# Shaping an antibody against beta-hydroxyacyl-ACP dehydratase

How can an antibody grip a surface where greasy side chains sit among charged groups and exposed backbone? It has to cover the nonpolar patches while supplying hydrogen-bond partners for the polar atoms it shields from water. Here that problem arises across a helix, the loop after it and neighboring strands of beta-hydroxyacyl-ACP dehydratase from unclassified Nitrosomonadales.

The target sequence, possibly one domain of the protein, is: MTELKFQFPANHPCAAGHFPGNPIIPGALLLDHALACIAADLSIHNAVWHVKSAKFPQPARPGDEIFAKYTFSPGGEIRFECAVSGNKVLSGIARNQPATGAGLKL

The starting antibody Fv is: VH: QVQLVQSGAEVKKPGASVKLSCKASGYTFTDSVIHWVRQAPGQSLEWLGWILFRYNATQYSQKFQDRVTITRDTSARTSYMELSSLRSGDTAVYFCAREANPNSAGGLGYWGKGTLVTVSS VL: DIQMTQSPDSLAVSLGERATINCKSSQSLFFSANGKDYLAWYQQKPGQPPKVLIYWASTRASGVPDRFSASGSGTDFTLTISSLQAADVAVYYCHQRFIGRLTFGQGTKVEIK

The predicted pose of the binder on its target:
Amino acid sequence: MTELKFQFPANHPCAAGHFPGNPIIPGALLLDHALACIAADLSIHNAVWHVKSAKFPQPARPGDEIFAKYTFSPGGEIRFECAVSGNKVLSGIARNQPATGAGLKL
Amino acid sequence: QVQLVQSGAEVKKPGASVKLSCKASGYTFTDSVIHWVRQAPGQSLEWLGWILFRYNATQYSQKFQDRVTITRDTSARTSYMELSSLRSGDTAVYFCAREANPNSAGGLGYWGKGTLVTVSS
Amino acid sequence: DIQMTQSPDSLAVSLGERATINCKSSQSLFFSANGKDYLAWYQQKPGQPPKVLIYWASTRASGVPDRFSASGSGTDFTLTISSLQAADVAVYYCHQRFIGRLTFGQGTKVEIK
């Protein structure tokens, strides 16, 4: 339902040395960035995610425009997908776990 | 001290575009979302979109998504908002704003002074 | 998008008296995953940007006097000024930020009677 866009720069360091000539974004990094963008959309600072599942059907590459969509499931889980040019690069389920309750600045 | 410094007033003709700037200081600008919000004379506040610098992530108002582009220049610590195909109804003060801190939960605690854009034939 | 409706549009209150402003949203602003209502209140004086008063429906922002309080959950929210002072003459806005897209109420102008 809600759609976000994010992007790694074409010269992102994740491409250097590890994937010469055919750079891809590591799955763990893609997942981290997708959840960070979703947390920003939900106004959740310092989000800690419990990831229940993550699948990487196709690679995403530095420079790609990545579109993330997410919805809520019963029980407060977040189901999310990322796509590049309509091709799914990530799908998963996660739950935000509240940060430690030191309410600094409240 | 968090500070958002906005560019100066603009006068434009219908059909033109305008690109406004918002320079951030006094915080780690990549960790926070910058929102763009406008206010026409005598009217309520109207959200245009947001950008998160670290991931070049954007979200746009459905009303404006076809005409608004929000970008950033990380080295200049600056967000830009460009509105195209201007019409007289786009006359407004345009604000950039940021969430106050981790516990402000979507509350926009830091605001620029605003940039007046006037669209007149 | 979620519609935000404030009432009244304007309000005249004697100094020292209570002012009450209501805000309704077209959808619940309660996010069960974190137990929070994504509702904020702002004060805006002429020629100035808005100033946040309340976030998370009831939490007073730093530096905001305790005569400002707020309550509500789900779709119905209230801002109260317990003893109106001259410095409180302003337009007040409610604002939602549920699921990324922000909308504001139309505003309530508060004046001294």

All structures and binding outcomes here are computed by a model, and none is measured in the lab. Residues are numbered sequentially along each chain, without a standard antibody scheme. Each variant is built on and compared with the best design so far, initially the starting Fv.

## 1. What happens with heavy-chain N56→Y and E99→L plus light-chain I99→N?

The modelled interface deteriorates sharply. Originally, heavy-chain N56 hydrogen-bonds to target Q7, heavy-chain E99 bonds to target S43 and H45, and light-chain I99 rests against target T2, Y70 and F72. The variant has no reliable placement. Disturbing polar pairs while making a greasy contact polar could explain this, but no single swap can be blamed.

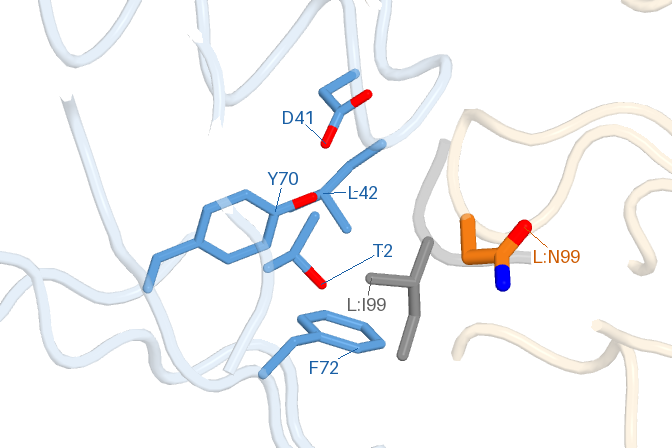
Light-chain I99→N near target T2, Y70 and F72, with the old side chain gray, the new one orange and target residues blue. Throughout, dashed lines are the polar contacts of just the one model drawn; the discussion ignores those that don't recur across predictions.

## 2. What about heavy-chain A105→P and G106→S with light-chain R97→H?

This variant is predicted to bind worse. Light-chain R97 hydrogen-bonds to the backbone of target A40 and D41, whereas histidine only grazes target S43. Heavy-chain P105 meets target H45, but heavy-chain P102 loses that contact, and heavy-chain S106 finds no steady partner. The lost arginine bonds are one plausible cost among several.

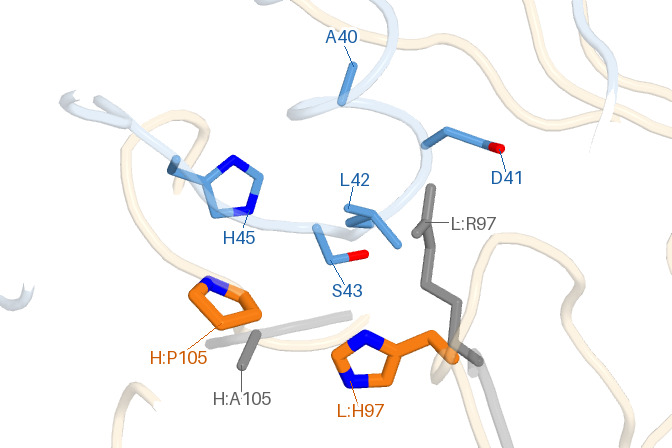
Light-chain R97→H and heavy-chain A105→P with target A40, D41, S43 and H45.

## 3. How does heavy-chain W50→L fare with light-chain F31→A and F98→I?

It comes out far behind in the prediction. Heavy-chain W50 lies against target L4 and D41 and hydrogen-bonds to the latter. Light-chain F31 covers target L42 and F72, while light-chain F98 only brushes F72. With all three rings gone, the model cannot settle on a complex, perhaps because too much contact surface is lost.

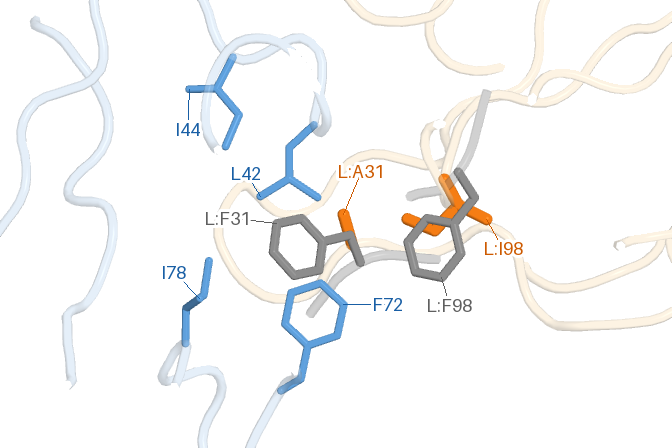
Light-chain F31→A and F98→I, laid onto the earlier design's pose, near target L42, I44 and F72.

## 4. What does light-chain R97→G do?

The variant is expected to be a much weaker binder. Glycine loses the bonds to the backbone of target A40 and D41 and hardly reaches target S43. Backbone carbonyls near a helix end often lack partners, so arginine's long, positively charged hydrogen-bond donor probably suits this spot. Glycine may also loosen the antibody's loop.

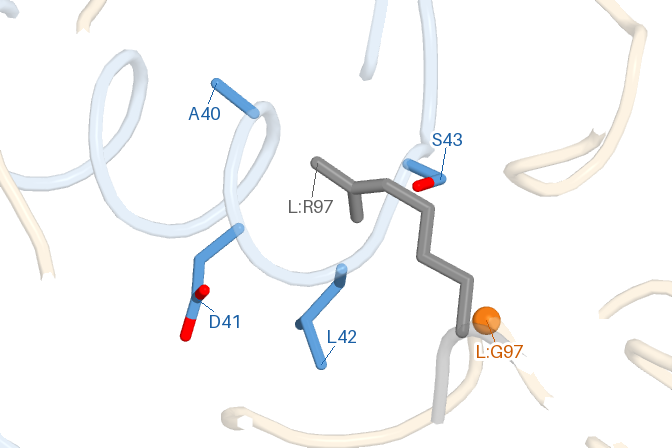
Light-chain R97→G beside target A40, D41, L42 and S43.

## 5. What follows from heavy-chain Y55→V?

The modelled interface deteriorates. Tyrosine spans H33, A36 and C37 on the target helix, and its backbone bonds to that of target Q7. Valine keeps only H33, probably because it is too short to cover the patch. Gains elsewhere, including a salt bridge from heavy-chain R54 to target D32, do not make up the difference.

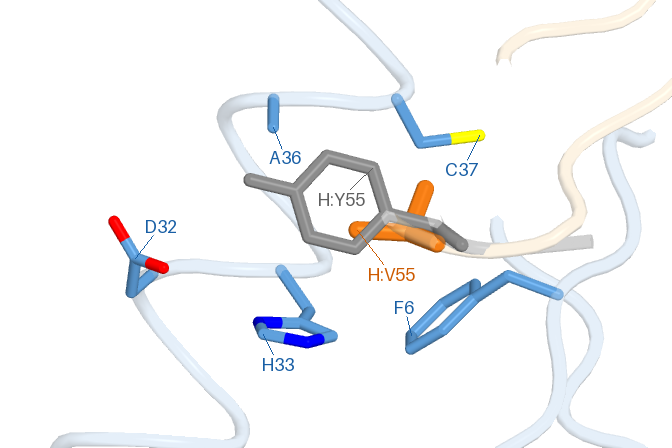
Heavy-chain Y55→V near target H33, A36 and C37.

## 6. How does the design respond to light-chain R97→Y?

It is predicted to bind worse. Tyrosine skims target S43 and makes none of arginine's bonds to target A40 and D41, while heavy-chain E99 loses its bond to S43. Bulk and a hydroxyl seem a poor substitute for a flexible, charged donor.

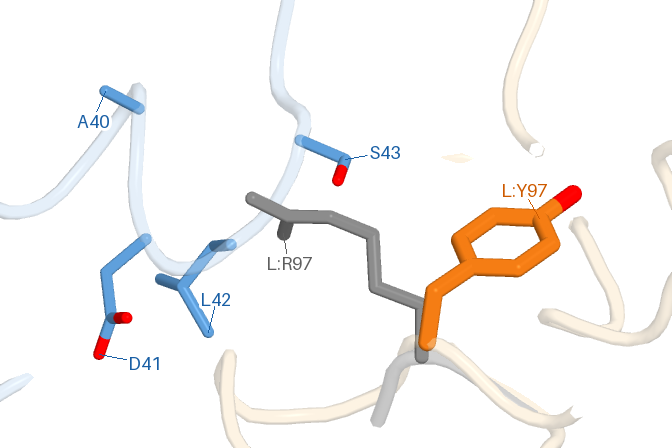
Light-chain R97→Y with target A40, D41, L42 and S43.

## 7. What comes of heavy-chain S104→G with light-chain R97→H and I99→G?

The variant falls far behind in the prediction and has no dependable pose. Heavy-chain S104 has no steady contact to lose, but the light-chain swaps remove both the arginine at the target's helix end and the isoleucine against target T2, Y70 and F72. Those losses are likely contributors, though the combination cannot separate them.

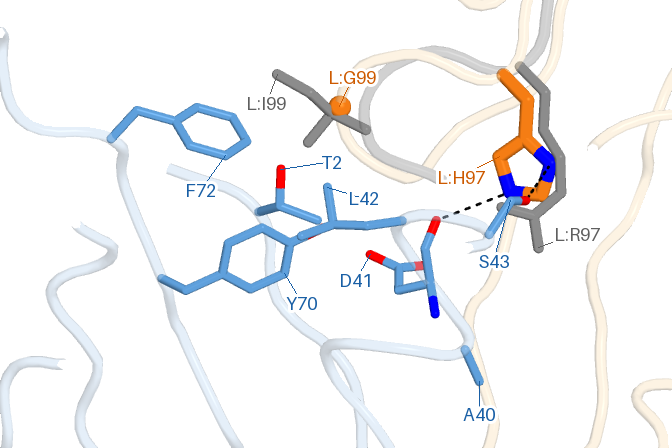
Light-chain I99→G and R97→H near target A40, D41, Y70 and F72.

## 8. Where does heavy-chain Y55→H lead?

A weaker binder is expected. Histidine retains target H33 and A36 but loses C37 and the backbone bond to target Q7. Valine loses these too, which suggests that the larger tyrosine ring both covers the helix and holds its own loop in position for backbone pairing.

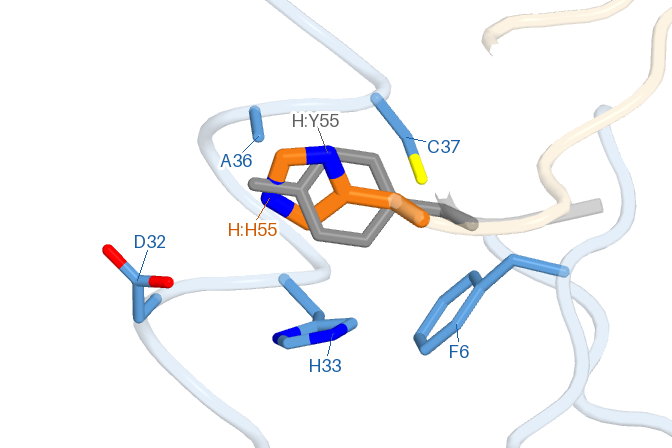
Heavy-chain Y55→H beside target H33, A36 and C37.

## 9. What is the effect of heavy-chain N56→L with light-chain Y38→L and R97→H?

The modelled interface deteriorates greatly, and the antibody shifts. Heavy-chain L56 touches target Q7 without asparagine's hydrogen bond. Light-chain L38 loses tyrosine's bond to the target L42 backbone and has no steady contact. Light-chain H97 bonds to target S43 instead of the A40 and D41 backbone. The combined loss of polar anchors may be responsible.

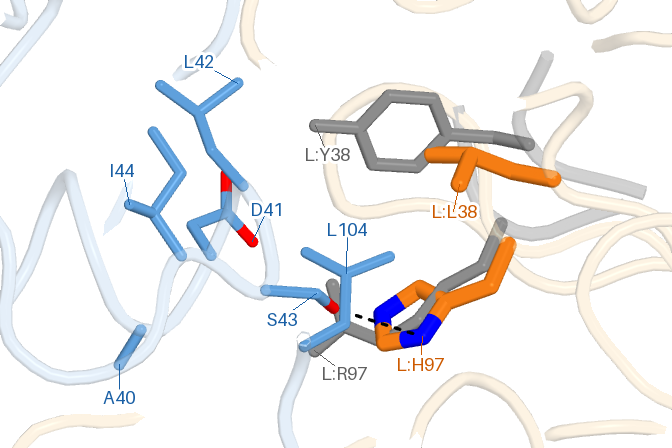
Light-chain R97→H and Y38→L around target A40, D41, L42 and S43.

## 10. What happens with heavy-chain V33→L and G106→K plus light-chain F98→Y?

The variant is predicted to bind better and becomes the best design so far, with all three swaps carried forward. Heavy-chain L33 sits against target A40, which valine only grazes. Heavy-chain K106 has no steady contact, and light-chain Y98, like phenylalanine, just brushes target F72.

The pose shifts: heavy-chain N103 gains contact with target A40 and a backbone-to-backbone bond with H45, while heavy-chain E99 and P102 lose their contacts with H45. Leucine's extra reach toward a small nonpolar residue may help, but its share of the gain is not isolated.

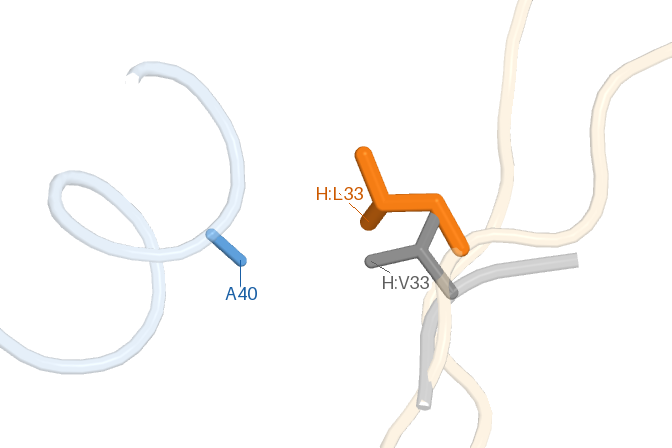
Heavy-chain V33→L next to target A40.

## 11. What about heavy-chain Y55→R and S104→Y with light-chain F31→G?

A far weaker binder is expected, and no trustworthy pose emerges. The swaps replace heavy-chain Y55 on the target helix, enlarge heavy-chain S104, now against target H45, and strip light-chain F31 from target L42, I44 and F72. Lost aromatic cover and new crowding could both contribute.

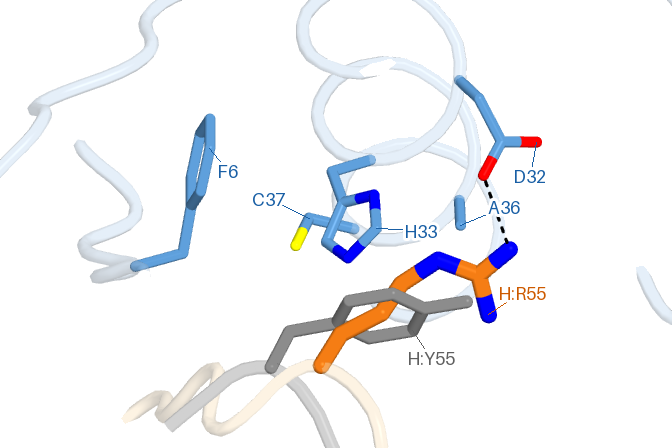
Heavy-chain Y55→R near target H33, A36 and C37.

## 12. How does light-chain R97→L fare?

It comes out behind in the prediction. In the best design so far, arginine bonds to target S43 as well as the A40 and D41 backbone. Leucine's side chain cannot hydrogen-bond and only skims S43, and the pose moves. As with glycine and tyrosine, the likely cost is leaving the helix end without its partner.

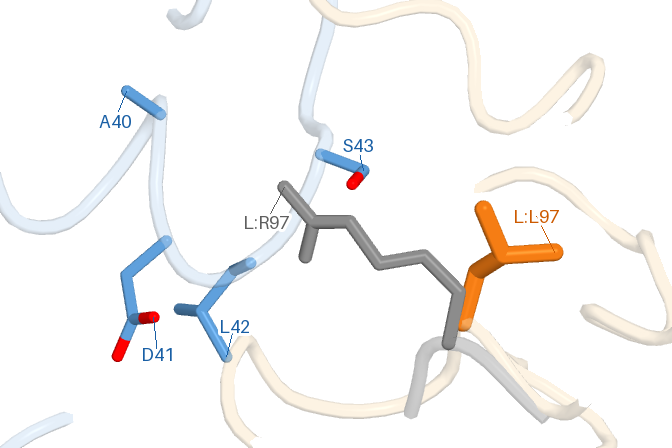
Light-chain R97→L beside target A40, D41, L42 and S43.

## 13. What does heavy-chain A57→N do?

The variant is predicted to bind much worse. Alanine's methyl group nestles against target F6, but with asparagine the model finds no convincing arrangement. The amide may be too large or too polar for this spot, which lies close to where heavy-chain T58 pairs with the backbone of target K5.

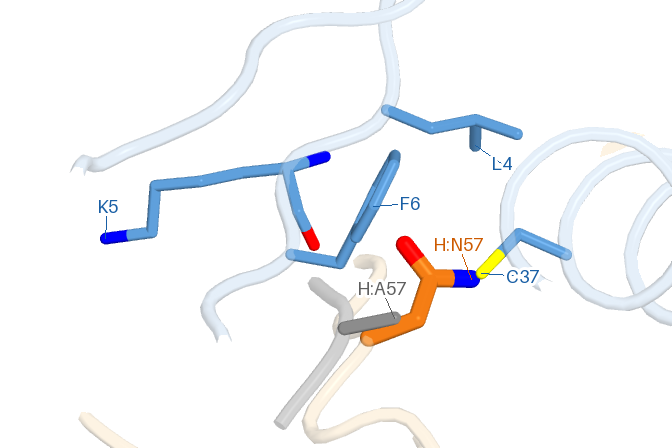
Heavy-chain A57→N near target L4, K5, F6 and C37.

## 14. And heavy-chain A57→F?

The modelled interface deteriorates severely. Alanine's contact with target F6 gives way to a complex that cannot be placed with confidence. Since polar asparagine and nonpolar phenylalanine both do badly, lack of room is the simplest inference.

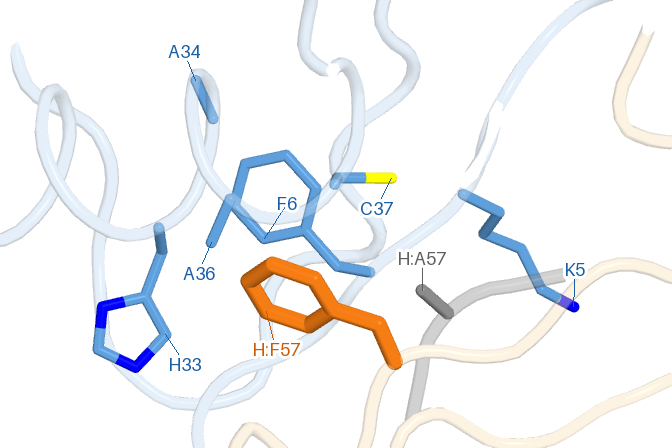
Heavy-chain A57→F near target F6, H33, A36 and C37.

## 15. What comes of heavy-chain L33→Y and A57→D with light-chain I99→L?

This variant lands far behind in the prediction, without a reliable pose. The replaced residues touch target A40, F6 and L42, respectively. Aspartate fits the pattern of larger side chains faring poorly at heavy-chain 57, so the result says little about the other two swaps.

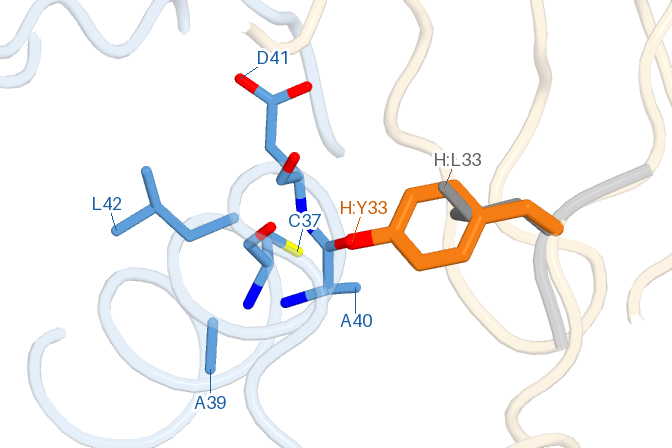
Heavy-chain L33→Y, laid onto the earlier design's pose, near target C37, A40 and D41.

## 16. How do light-chain A33→F, N34→I and R97→H act together?

They are expected to make a much weaker binder. Where the old light-chain residues make only glancing contact, F33 reaches target I44, G76 and N96, and I34 reaches target I44 and L104. However, light-chain H97 lacks arginine's hydrogen bonds, the pose shifts, and heavy-chain N103 loses target A40 and H45. The added nonpolar contact apparently cannot offset these losses.

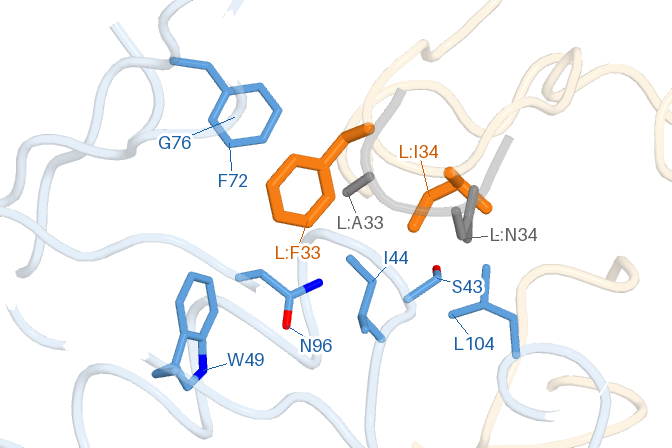
Light-chain A33→F and N34→I near target I44, G76, N96 and L104.

## 17. What follows from light-chain I99→W?

The variant is predicted to bind far worse. Isoleucine touches target L42 in the best design so far, while tryptophan meets F72 instead. Heavy-chain L33 loses target A40, and light-chain Y38 loses its bond to the target L42 backbone. The large ring probably disturbs the fit well beyond its own position.

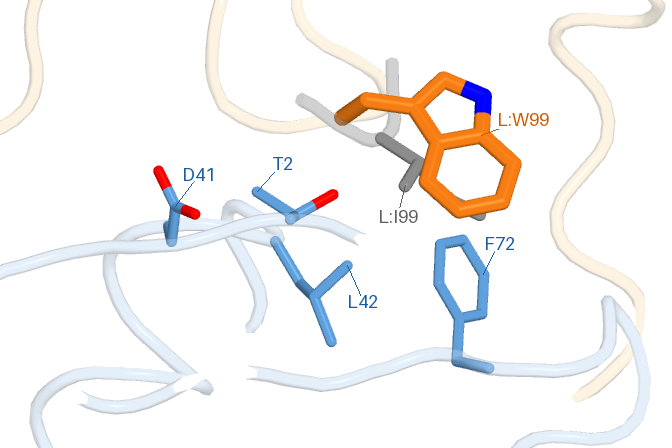
Light-chain I99→W with target T2, D41, L42 and F72.

## 18. What is the effect of light-chain Y38→H?

The modelled interface improves, and the swap is kept. Tyrosine hydrogen-bonds to the backbone of target L42 and S43, yet histidine only grazes those residues. These local contacts do not explain the gain, though a smaller ring might let neighboring loops settle more comfortably.

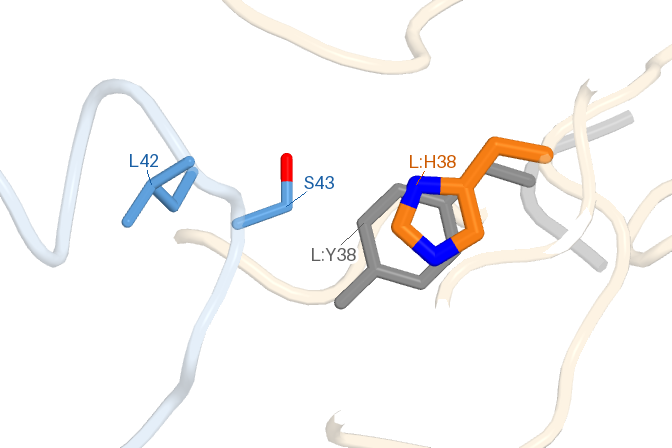
Light-chain Y38→H beside target L42 and S43.

## Which design comes out best?

The best overall carries heavy-chain V33→L and G106→K with light-chain F98→Y and Y38→H. It is predicted to bind better than the starting Fv, and its interface is modelled with confidence.

The final sequence is: VH: QVQLVQSGAEVKKPGASVKLSCKASGYTFTDSLIHWVRQAPGQSLEWLGWILFRYNATQYSQKFQDRVTITRDTSARTSYMELSSLRSGDTAVYFCAREANPNSAKGLGYWGKGTLVTVSS VL: DIQMTQSPDSLAVSLGERATINCKSSQSLFFSANGKDHLAWYQQKPGQPPKVLIYWASTRASGVPDRFSASGSGTDFTLTISSLQAADVAVYYCHQRYIGRLTFGQGTKVEIK

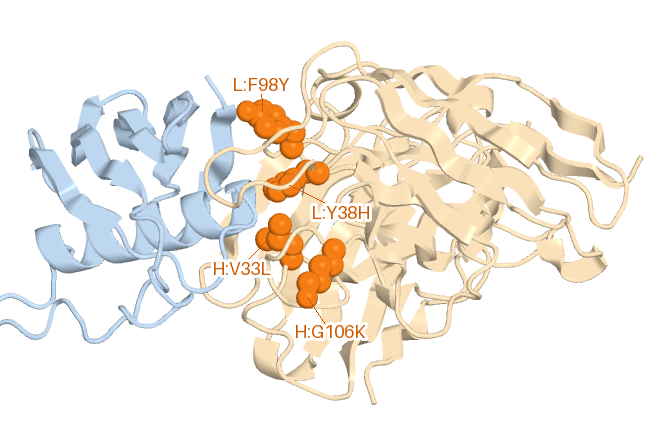
The whole final complex, with the target pale blue, the binder pale orange and side chains that differ from the start as orange spheres.

## What does this target want from a binder?

The predictions favor arginine at light-chain 97 to bond with target S43 and the backbone of A40 and D41. They favor tyrosine at heavy-chain 55 across target H33, A36 and C37, and tiny alanine at heavy-chain 57 against target F6 and C37. At light-chain 99, isoleucine, which ends up against target T2, Y70 and F72, is preferred to tryptophan. Histidine is preferred to tyrosine at light-chain 38.

Other features of the best model are not tested singly. Heavy-chain W50 meets target L4 and D41, heavy-chain L33 covers target A40, and light-chain F31 covers target L42, I44 and F72. Heavy-chain N56 bonds to target Q7, and backbone pairing links heavy-chain Y55, T58 and N103 to target Q7, K5 and H45, and light-chain G100 to target D41.

The predictions argue against enlarging heavy-chain 57, shrinking heavy-chain 55, removing several aromatic rings at once, or giving up the light-chain arginine, even alongside new nonpolar contacts.